# An antibody interface with a periplasmic binding protein domain

How can an antibody grip a surface where acids and amides lie among greasy side chains? Covering nonpolar groups is usually favorable, but burying a polar group costs it its water, and the binder must offer a partner in return. The target here, a periplasmic binding protein domain-containing protein from an Acidobacteriota bacterium, poses this problem across helices, strands and loops.

Target sequence: MICRMKRLRVVVSLITQDNDFQVEQAAAAEDAARKLGVDVEILYADSDSIQQSQQVLSFVKAKPESRPDGIILEPVGGPALPQVARAAVAENIAWVVLNRDIGYVKELRNKFSAPFFL

Starting antibody Fv, heavy and light chains: VH: EVQLVESGGDLVKPGGSLKLSCAASRFFFVVSDMSWVRQTPDKRLEWVATIKSFKGDTYYPDSVKGRFTISRDNAKNTLYLQMSSLRSEDTAMYYCARIQHLSFDYWGQGTSVTVSS VL: DVVMTQTPLSLPVSLGDQASISCRSSQSLLSSEGVNYFHWYLQKPGQSPKVLMYKASYRASGVSDRFSGSGSGTDFTLKISRVEAEDLGVYFCSQSLNGTFTFGAGTKLELK

Predicted starting complex, target first:
């Protein structure tokens, strides 16, 4: 039986989409995903940390066939959703936090070869 | 690829009611903002309703406010539009659409609603 | 309400031509954070509309780099560098300012 190649799926959780910098981040993530043959879904939290947590948790708690292979998070406010991160790692979802304003395209490529992140 | 399938369009008399459904698949419906958009016989597009994924807030243009109700069932991955007090100007093809990047990035095939005496 | 005015309403072309479609908004669509709440859609014959460009200048997934969008505030332009048969159809501009949506009347791109 031929095994169908499953494309890796990544969720990118960003702060807002009414800011030009965040729009550029989303476009860069989509371009990188296309070049790498990775499926990406962009989420915008509307600058609300509770919304961000609930959005991301919905993916972590999805049925195994629907879960992403990785989550890239730019956290709203301070903490990077530590309880959600622990839940994601427990389900073998790669977890990347962006705390800087550069290199996330390079980080996406590099971090995808490492199944567990800080 | 995102898939949206509308149903429930029909011929209805003025003043009548109708409920449209949209079955969503191949994306995470529960985190997606969703809309209904209609195309009138003259081919113009008109936004009809939006429901947010977070908290479920709803928004309508004045032309349908108070007559139409958008709702969602996240367990069934289904979007609804309850229409009442239908008028002849509500005659249109009704599309289910996903909002991404402040735009309607995927649309269904549409379901036809005709309001005529 | 934000009114969107497209010109021309019909644009006959030959394959390989450049094409340009304009859209004007009755009020500025540019946010204080630099985002234009303006989008382009293409409806091919017999099909539903599909997003072509979002936030004025970003191409949707799978859209050829023959398409480019420009403009800001109230005046926006869509350009096609070399028209192909698959580009024929009706182009709609749209705004999404303040959680509302309105559309232009459409521009039909058709063969001469």
């Amino acid at each position: 039986m031929i095994c169908r190649m499953k494309r890796l799926r990544v969720v990118v959780s960003l702060i807002t989409q009414d800011n030009d910098f965040q729009v550029e981040q989303a476009a860069a993530a989509e371009d990188a995903a296309r070049k790498l043959g990775v499926d990406v879904e962009i989420l915008y939290a509307d600058s609300d940390s509770i919304q961000q947590s609930q959005q991301v948790l919905s993916f972590v708690k999805a049925k195994p066939e629907s879960r992403p292979d990785g989550i890239i998070l730019e956290p709203v406010g301070g903490p990077a959703l530590p309880q959600v991160a622990r839940a994601a790692v427990a389900e073998n979802i790669a977890w990347v936090v962006l705390n800087r304003d550069i290199g996330y395209v390079k980080e996406l490529r590099n971090k995808f070869s490492a199944p567990f992140f800080l | 690829e995102v898939q949206l399938v509308e149903s429930g369009g029909d011929l209805v008399k003025p003043g009548g009611s109708l409920k449209l459904s949209c079955a969503a698949s191949r994306f995470f419906f529960v985190v997606s903002d969703m809309s209904w958009v209609r195309q009138t016989p003259d081919k113009r597009l008109e936004w009809v309703a939006t429901i947010k994924s977070f908290k479920g807030d709803t928004y309508y243009p004045d032309s349908v406010k108070g007559r139409f109700t958008i709702s969602r069932d996240n367990a069934k991955n289904t979007l609804y539009l309850q229409m009442s007090s239908l008028r002849s100007e509500d005659t249109a093809m009704y599309y289910c659409a996903r909002i991404q990047h402040l735009s309607f990035d995927y649309w269904g095939q549409g379901t036809s609603v005709t309001v005529s005496s | 309400d934000v009114v969107m005015t497209q010109t021309p309403l019909s644009l006959p072309v030959s394959l390989g031509d450049q094409a340009s479609i304009s859209c004007r908004s009755s009020q500025s669509l540019l946010s204080s954070e630099g985002v234009n709440y303006f989008h382009w859609y293409l409806q091919k014959p017999g099909q539903s509309p599909k997003v072509l460009m979002y936030k004025a200048s970003y191409r949707a997934s799978g859209v050829s780099d023959r398409f480019s969008g420009s403009g800001s505030g109230t005046d926006f332009t869509l350009k096609i560098s070399r028209v192909e048969a698959e580009d024929l159809g009706v182009y709609f501009c749209s705004q999404s300012l303040n959680g509302t949506f309105t559309f232009g009347a459409g521009t039909k791109l058709e063969l001469k």

All structures and binding effects described here are computed, not measured. Numbering runs sequentially along each chain. Antibody residues are marked heavy or light, and unmarked residues belong to the target. Each variant is compared with the reference, the best design up to that point.

## The second and third heavy-chain loops

Heavy Phe54, in CDR-H2, rests against the target's Asp48, Ile50, Gln51 and Gln54, while heavy Arg98, in CDR-H3, grazes Glu41. With leucine in place of heavy Phe54 and glycine in place of heavy Arg98, is the variant a tighter or a looser binder? Looser, the prediction says. Leucine touches only Gln51, and glycine makes no lasting contact. The salt bridge from heavy Lys52 to Asp46 disappears, as does the backbone hydrogen bond from heavy Leu102 to Gln17. Either mutation could be responsible.

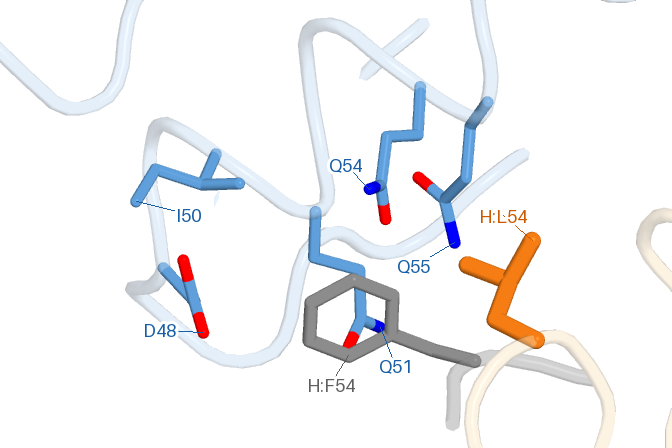
Leucine in place of heavy Phe54 near Asp48, Ile50, Gln51, Gln54 and Gln55, with the old side chain gray, the new one orange and target residues blue. Throughout, dashed lines are the polar contacts of just the one model drawn; the text counts only contacts that most of the models share.

Does isoleucine in place of heavy Phe54, on its own, make the binder stickier? Yes, it is predicted to be stickier. Isoleucine trades the ring's contacts for packing on the helical Gln54 and Gln55. Heavy Phe28, in CDR-H1, leaves Ser66 but gains Val11, Arg67 and a backbone hydrogen bond to Glu41. The compact, branched side chain may let the heavy chain settle more favorably. This variant becomes the reference.

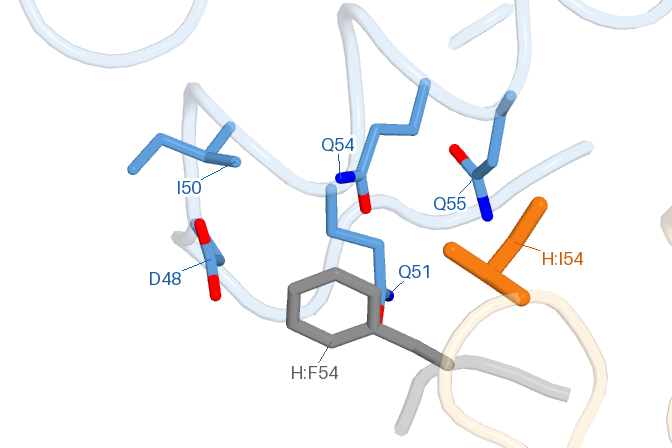
Isoleucine in place of heavy Phe54, with Asp48, Ile50, Gln51, Gln54 and Gln55.

Heavy Ile54 now lies on those two glutamines, while heavy His101, in CDR-H3, hydrogen-bonds to Glu30 and Tyr44 and packs against Ile42 and Tyr44. Do threonine in place of heavy Ile54 and asparagine in place of heavy His101 damage the interface? Yes, predicted binding suffers. Threonine keeps both glutamine contacts, but asparagine only brushes Gln17 and Tyr44. Heavy Lys55 also loses its salt bridge to Asp48, and light Tyr54 its hydrogen bond to Glu30. Losing the histidine is a plausible cause, though the paired mutations prevent a firm assignment.

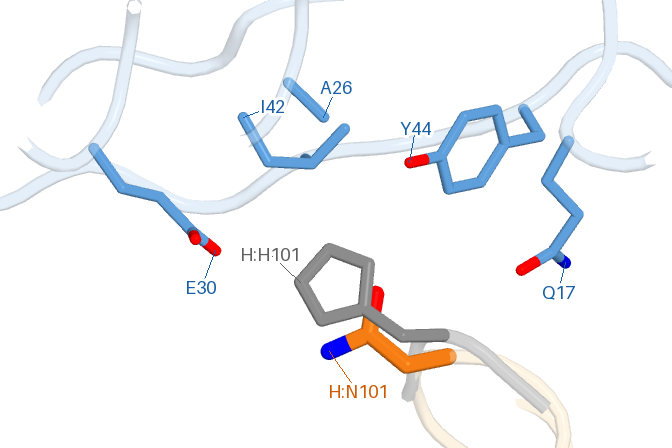
Asparagine in place of heavy His101, with Gln17, Glu30, Ile42 and Tyr44.

Light Gly34, in CDR-L1, just skims Asp18 and Asp20. What does tyrosine in place of light Gly34 do to binding, together with threonine in place of heavy His101, the partner of Glu30 and Tyr44? The pair greatly weakens predicted binding, and no reliable bound arrangement emerges. Threonine may be too short to do the histidine's job, or tyrosine may crowd a loop that needs glycine.

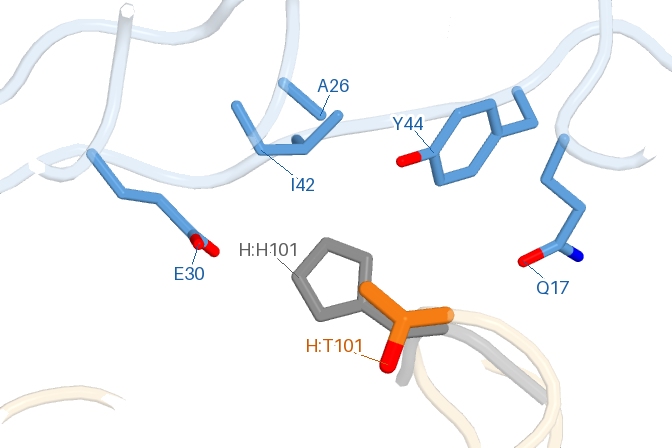
Threonine in place of heavy His101, with Gln17, Glu30, Ile42 and Tyr44.

Heavy Gln100, in CDR-H3, hydrogen-bonds to the backbone of Ile42, on a target strand. If the reference acquires tyrosine in place of heavy Gln100, which way does binding move? Sharply upward, by prediction. Tyrosine keeps that bond, packs on Ile42 and adds a hydrogen bond to the helical Glu30, although heavy Leu102 loses its backbone bond to Gln17. A ring tipped with a hydroxyl seems well suited to a greasy side chain beside an acid. This variant is the new reference.

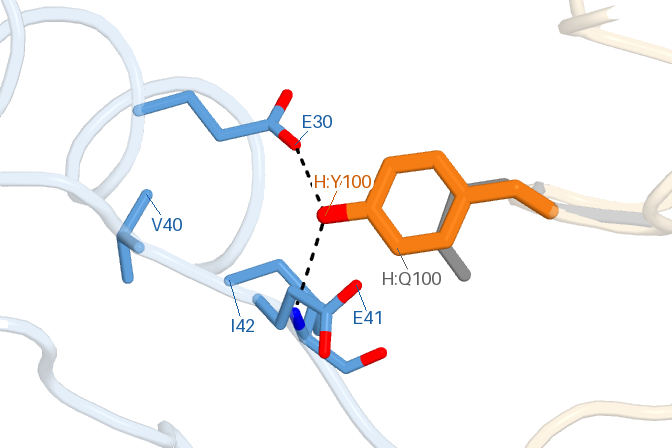
Tyrosine in place of heavy Gln100, with Glu30, Val40, Glu41 and Ile42.

## The light-chain loops and neighboring CDR-H3

Light Tyr58, in CDR-L2, lies along the helical Val23, Glu24 and Ala27 and hydrogen-bonds to Glu24. Does asparagine in place of light Tyr58 weaken binding? Yes, in the model it does. Asparagine hardly reaches Val23, and light Val35 loses contact with Asp20 and Val23. The small amide probably cannot cover the helix or reach its acid as tyrosine does.

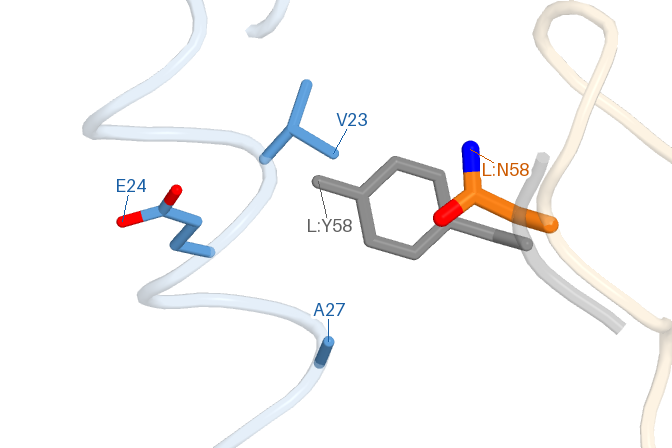
Asparagine in place of light Tyr58, with Val23, Glu24 and Ala27.

In the same loop, light Lys55 hydrogen-bonds to Gln17 and packs on Gln17 and Val23. Is the variant with serine in place of light Lys55 tighter or looser? It is expected to be looser. Serine retains only a glancing touch on Val23, and distant heavy Phe28 loses its contacts with Arg9, Val11 and Glu41. Lysine's length likely matters, supplying carbons for packing while delivering an amine to the glutamine.

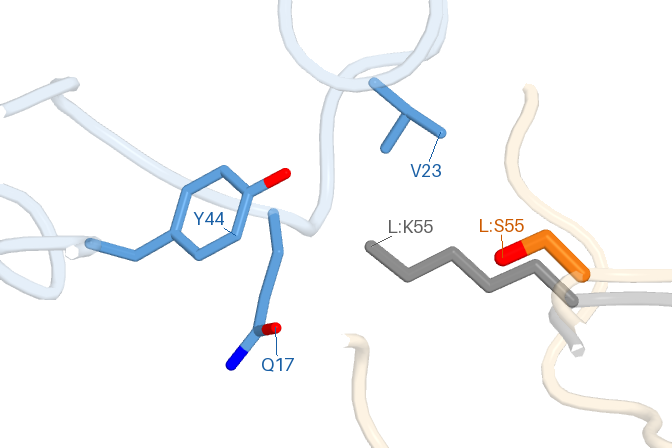
Serine in place of light Lys55, with Gln17, Val23 and Tyr44.

Light Tyr37, in CDR-L1, leans on Asp18 in a target loop. Does tryptophan in place of light Tyr37 make the binder stickier? No, it is predicted to be far less sticky, and the complex cannot be placed with confidence. The larger double ring may not fit, but there are no dependable contacts to confirm this.

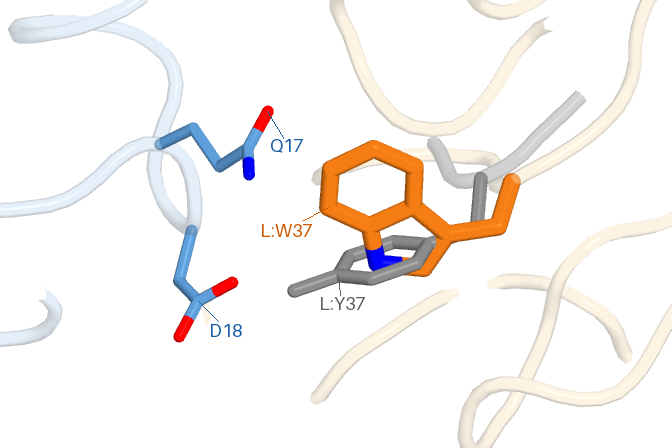
Tryptophan in place of light Tyr37, with Gln17 and Asp18.

Heavy Leu102, in CDR-H3, packs against Gln17. Does threonine in place of heavy Leu102 damage the interface? No, computed binding holds. Threonine also packs on Gln17, while light Tyr37 switches from packing on Asp18 to hydrogen-bonding with it. A smaller, more polar residue apparently suffices here. The reference is unchanged.

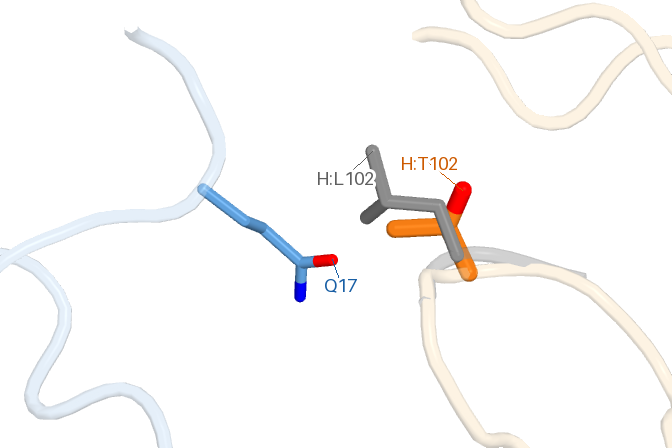
Threonine in place of heavy Leu102, beside Gln17.

What does isoleucine in place of light Tyr37, the ring against Asp18, do to binding? Nothing notable; predicted binding stays level. Isoleucine makes no steady target contact, and light Glu33 loses its hydrogen bonds to Asn19 and Asp20, while light Lys55 gains one to the Gln17 backbone. The tyrosine's packing may contribute little, or the rearrangement may compensate. The mutation is not kept.

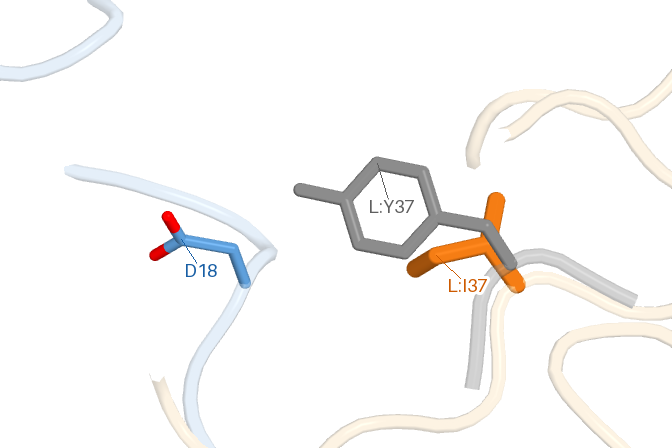
Isoleucine in place of light Tyr37, near Asp18.

Heavy Tyr100 links Glu30 with Ile42. With valine in place of heavy Tyr100, which way does binding move? Steeply downward, according to the model. Valine scarcely touches Ile42 and makes neither hydrogen bond. Heavy Leu102 and light Lys55 gain bonds to Gln17, evidently without making up the loss. Valine seems to lack both the reach and the polar group this position uses.

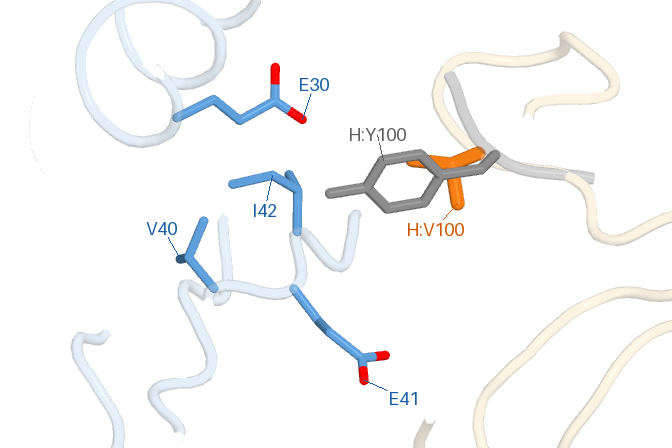
Valine in place of heavy Tyr100, with Glu30, Val40, Glu41 and Ile42.

Does histidine in place of light Tyr37, again changing the residue against Asp18, weaken binding? No, modelled binding looks unaffected. Histidine hydrogen-bonds to Asp18 instead of packing on it. Such a bond may do little more than repay the water it displaces, and the reference stands.

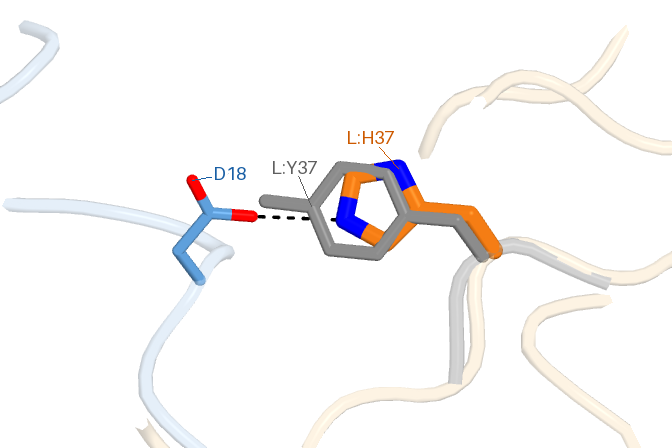
Histidine in place of light Tyr37, beside Asp18.

Is the variant with histidine in place of heavy Leu102, which rests on Gln17, tighter or looser? Neither; its predicted affinity roughly matches the reference, which is retained. Histidine keeps the Gln17 contact, and light Tyr37 gains a hydrogen bond to Asp18. Since leucine, threonine and histidine fare alike, this position appears undemanding.

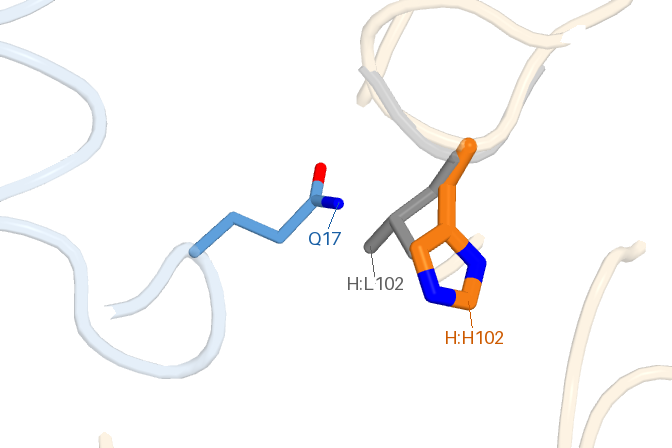
Histidine in place of heavy Leu102, beside Gln17.

Light Tyr37 still packs on Asp18, whereas light Gly99, in CDR-L3, has no steady target contact. Do lysine in place of light Tyr37 and asparagine in place of light Gly99 make the binder stickier? Yes, the pair is computed to be stickier. Lysine forms a salt bridge with Asp18, and light Ser31 now packs there too, while asparagine stays off the target. Heavy His101 loses Tyr44, and light Glu33 its hydrogen bond to Asn19. Charge pairing is an appealing explanation, but an indirect effect of asparagine cannot be excluded. Both mutations enter the reference.

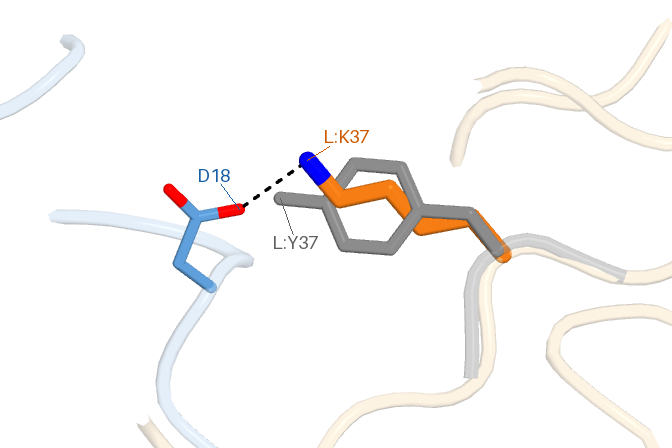
Lysine in place of light Tyr37, beside Asp18.

## Across the heavy-chain face

Heavy Val30, in CDR-H1, touches the helical Ser58. Does threonine in place of heavy Val30 damage the interface? No, binding is expected to hold. The similarly shaped threonine only brushes Ser58, suggesting that this contact carries little weight. Valine stays.

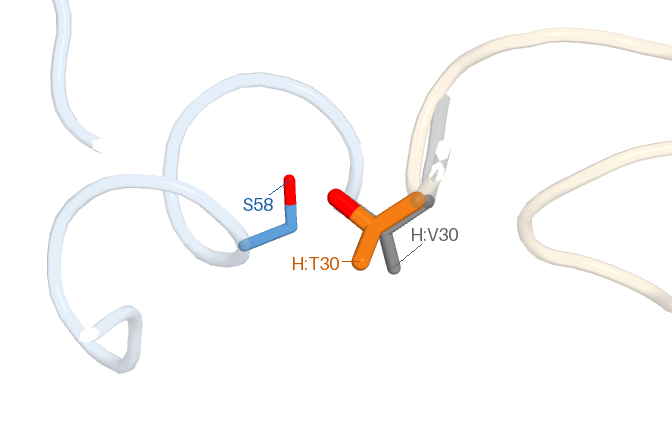
Threonine in place of heavy Val30, near Ser58.

Heavy Gly56, in CDR-H2, makes no lasting target contact. What does leucine in place of heavy Gly56 do to binding? Little, by prediction. Leucine finds no partner either, so its added nonpolar surface presumably goes unused. Glycine stays.

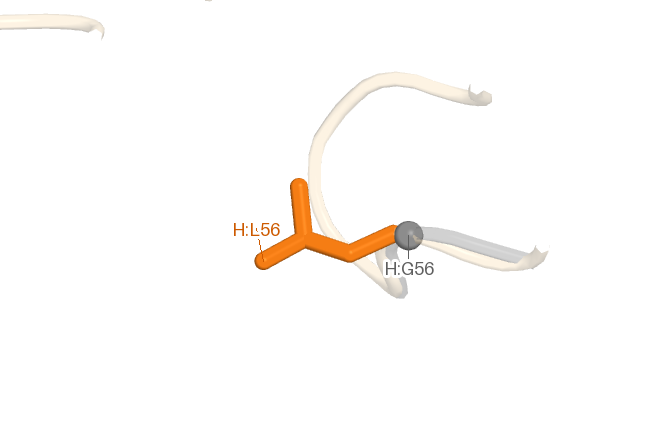
Leucine in place of heavy Gly56, with no target residue close enough to draw.

Heavy Tyr100 now packs on Glu41 and Ile42 and hydrogen-bonds to Glu30 and the Ile42 backbone. With phenylalanine in place of heavy Tyr100, which way does binding move? Downward, the model indicates, so tyrosine remains. Phenylalanine packs on Ile42 but makes neither hydrogen bond. Heavy Phe28 also slips off Arg9, Val11 and Glu41, though heavy Lys52 regains its salt bridge to Asp46. Only a hydroxyl has been removed, which suggests that the ring needs its polar tip.

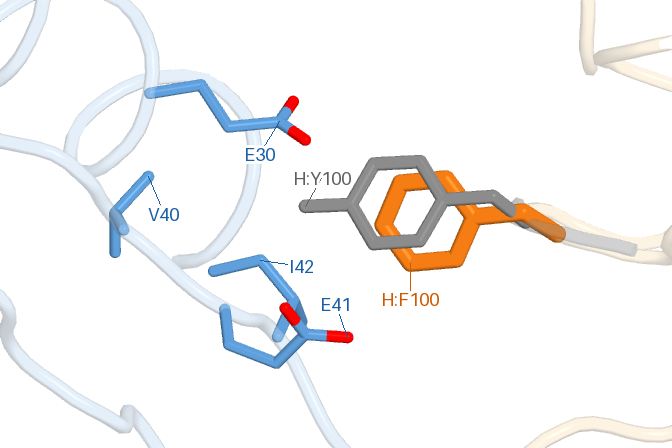
Phenylalanine in place of heavy Tyr100, with Glu30, Val40, Glu41 and Ile42.

## The whole interface

The best design carries isoleucine in place of heavy Phe54, tyrosine in place of heavy Gln100, lysine in place of light Tyr37 and asparagine in place of light Gly99. It is predicted to bind far better than the starting antibody, with a confidently modelled interface.

Final sequences: VH: EVQLVESGGDLVKPGGSLKLSCAASRFFFVVSDMSWVRQTPDKRLEWVATIKSIKGDTYYPDSVKGRFTISRDNAKNTLYLQMSSLRSEDTAMYYCARIYHLSFDYWGQGTSVTVSS VL: DVVMTQTPLSLPVSLGDQASISCRSSQSLLSSEGVNKFHWYLQKPGQSPKVLMYKASYRASGVSDRFSGSGSGTDFTLKISRVEAEDLGVYFCSQSLNNTFTFGAGTKLELK

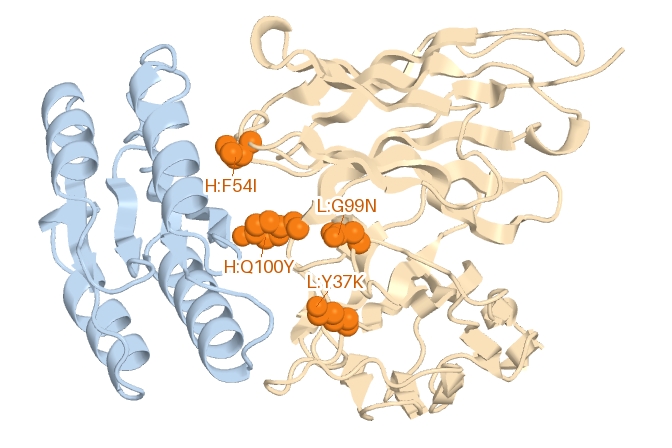
The final complex, with the target pale blue, the binder pale orange and side chains that differ from the start as orange spheres.

The predictions favor side chains that combine packing with a well-placed polar group. The clearest case is tyrosine at heavy 100, spanning Glu30 and Ile42, with heavy His101 and light Tyr54 also bonding to Glu30. Tyrosine at light 58 covers the helix around Val23 and Glu24, and a long lysine at light 55 reaches Gln17.

Among the nonpolar positions, isoleucine is preferred at heavy 54. Heavy Phe28 and heavy Val31 pack around Phe59, though neither is tested by mutation. Positive charges face the target's acids: light Lys37 at Asp18 (favored only in company with light Asn99), heavy Lys55 at Asp48 and heavy Arg98 at Glu41.

Heavy positions 30, 56 and 102 tolerate the replacements tried without predicted gain. The models argue against tryptophan at light 37, short side chains at light 55 and 58, and valine or phenylalanine at heavy 100. More tentatively, since the evidence comes from paired mutations, they favor leaving heavy His101, heavy Arg98 and light Gly34 in place.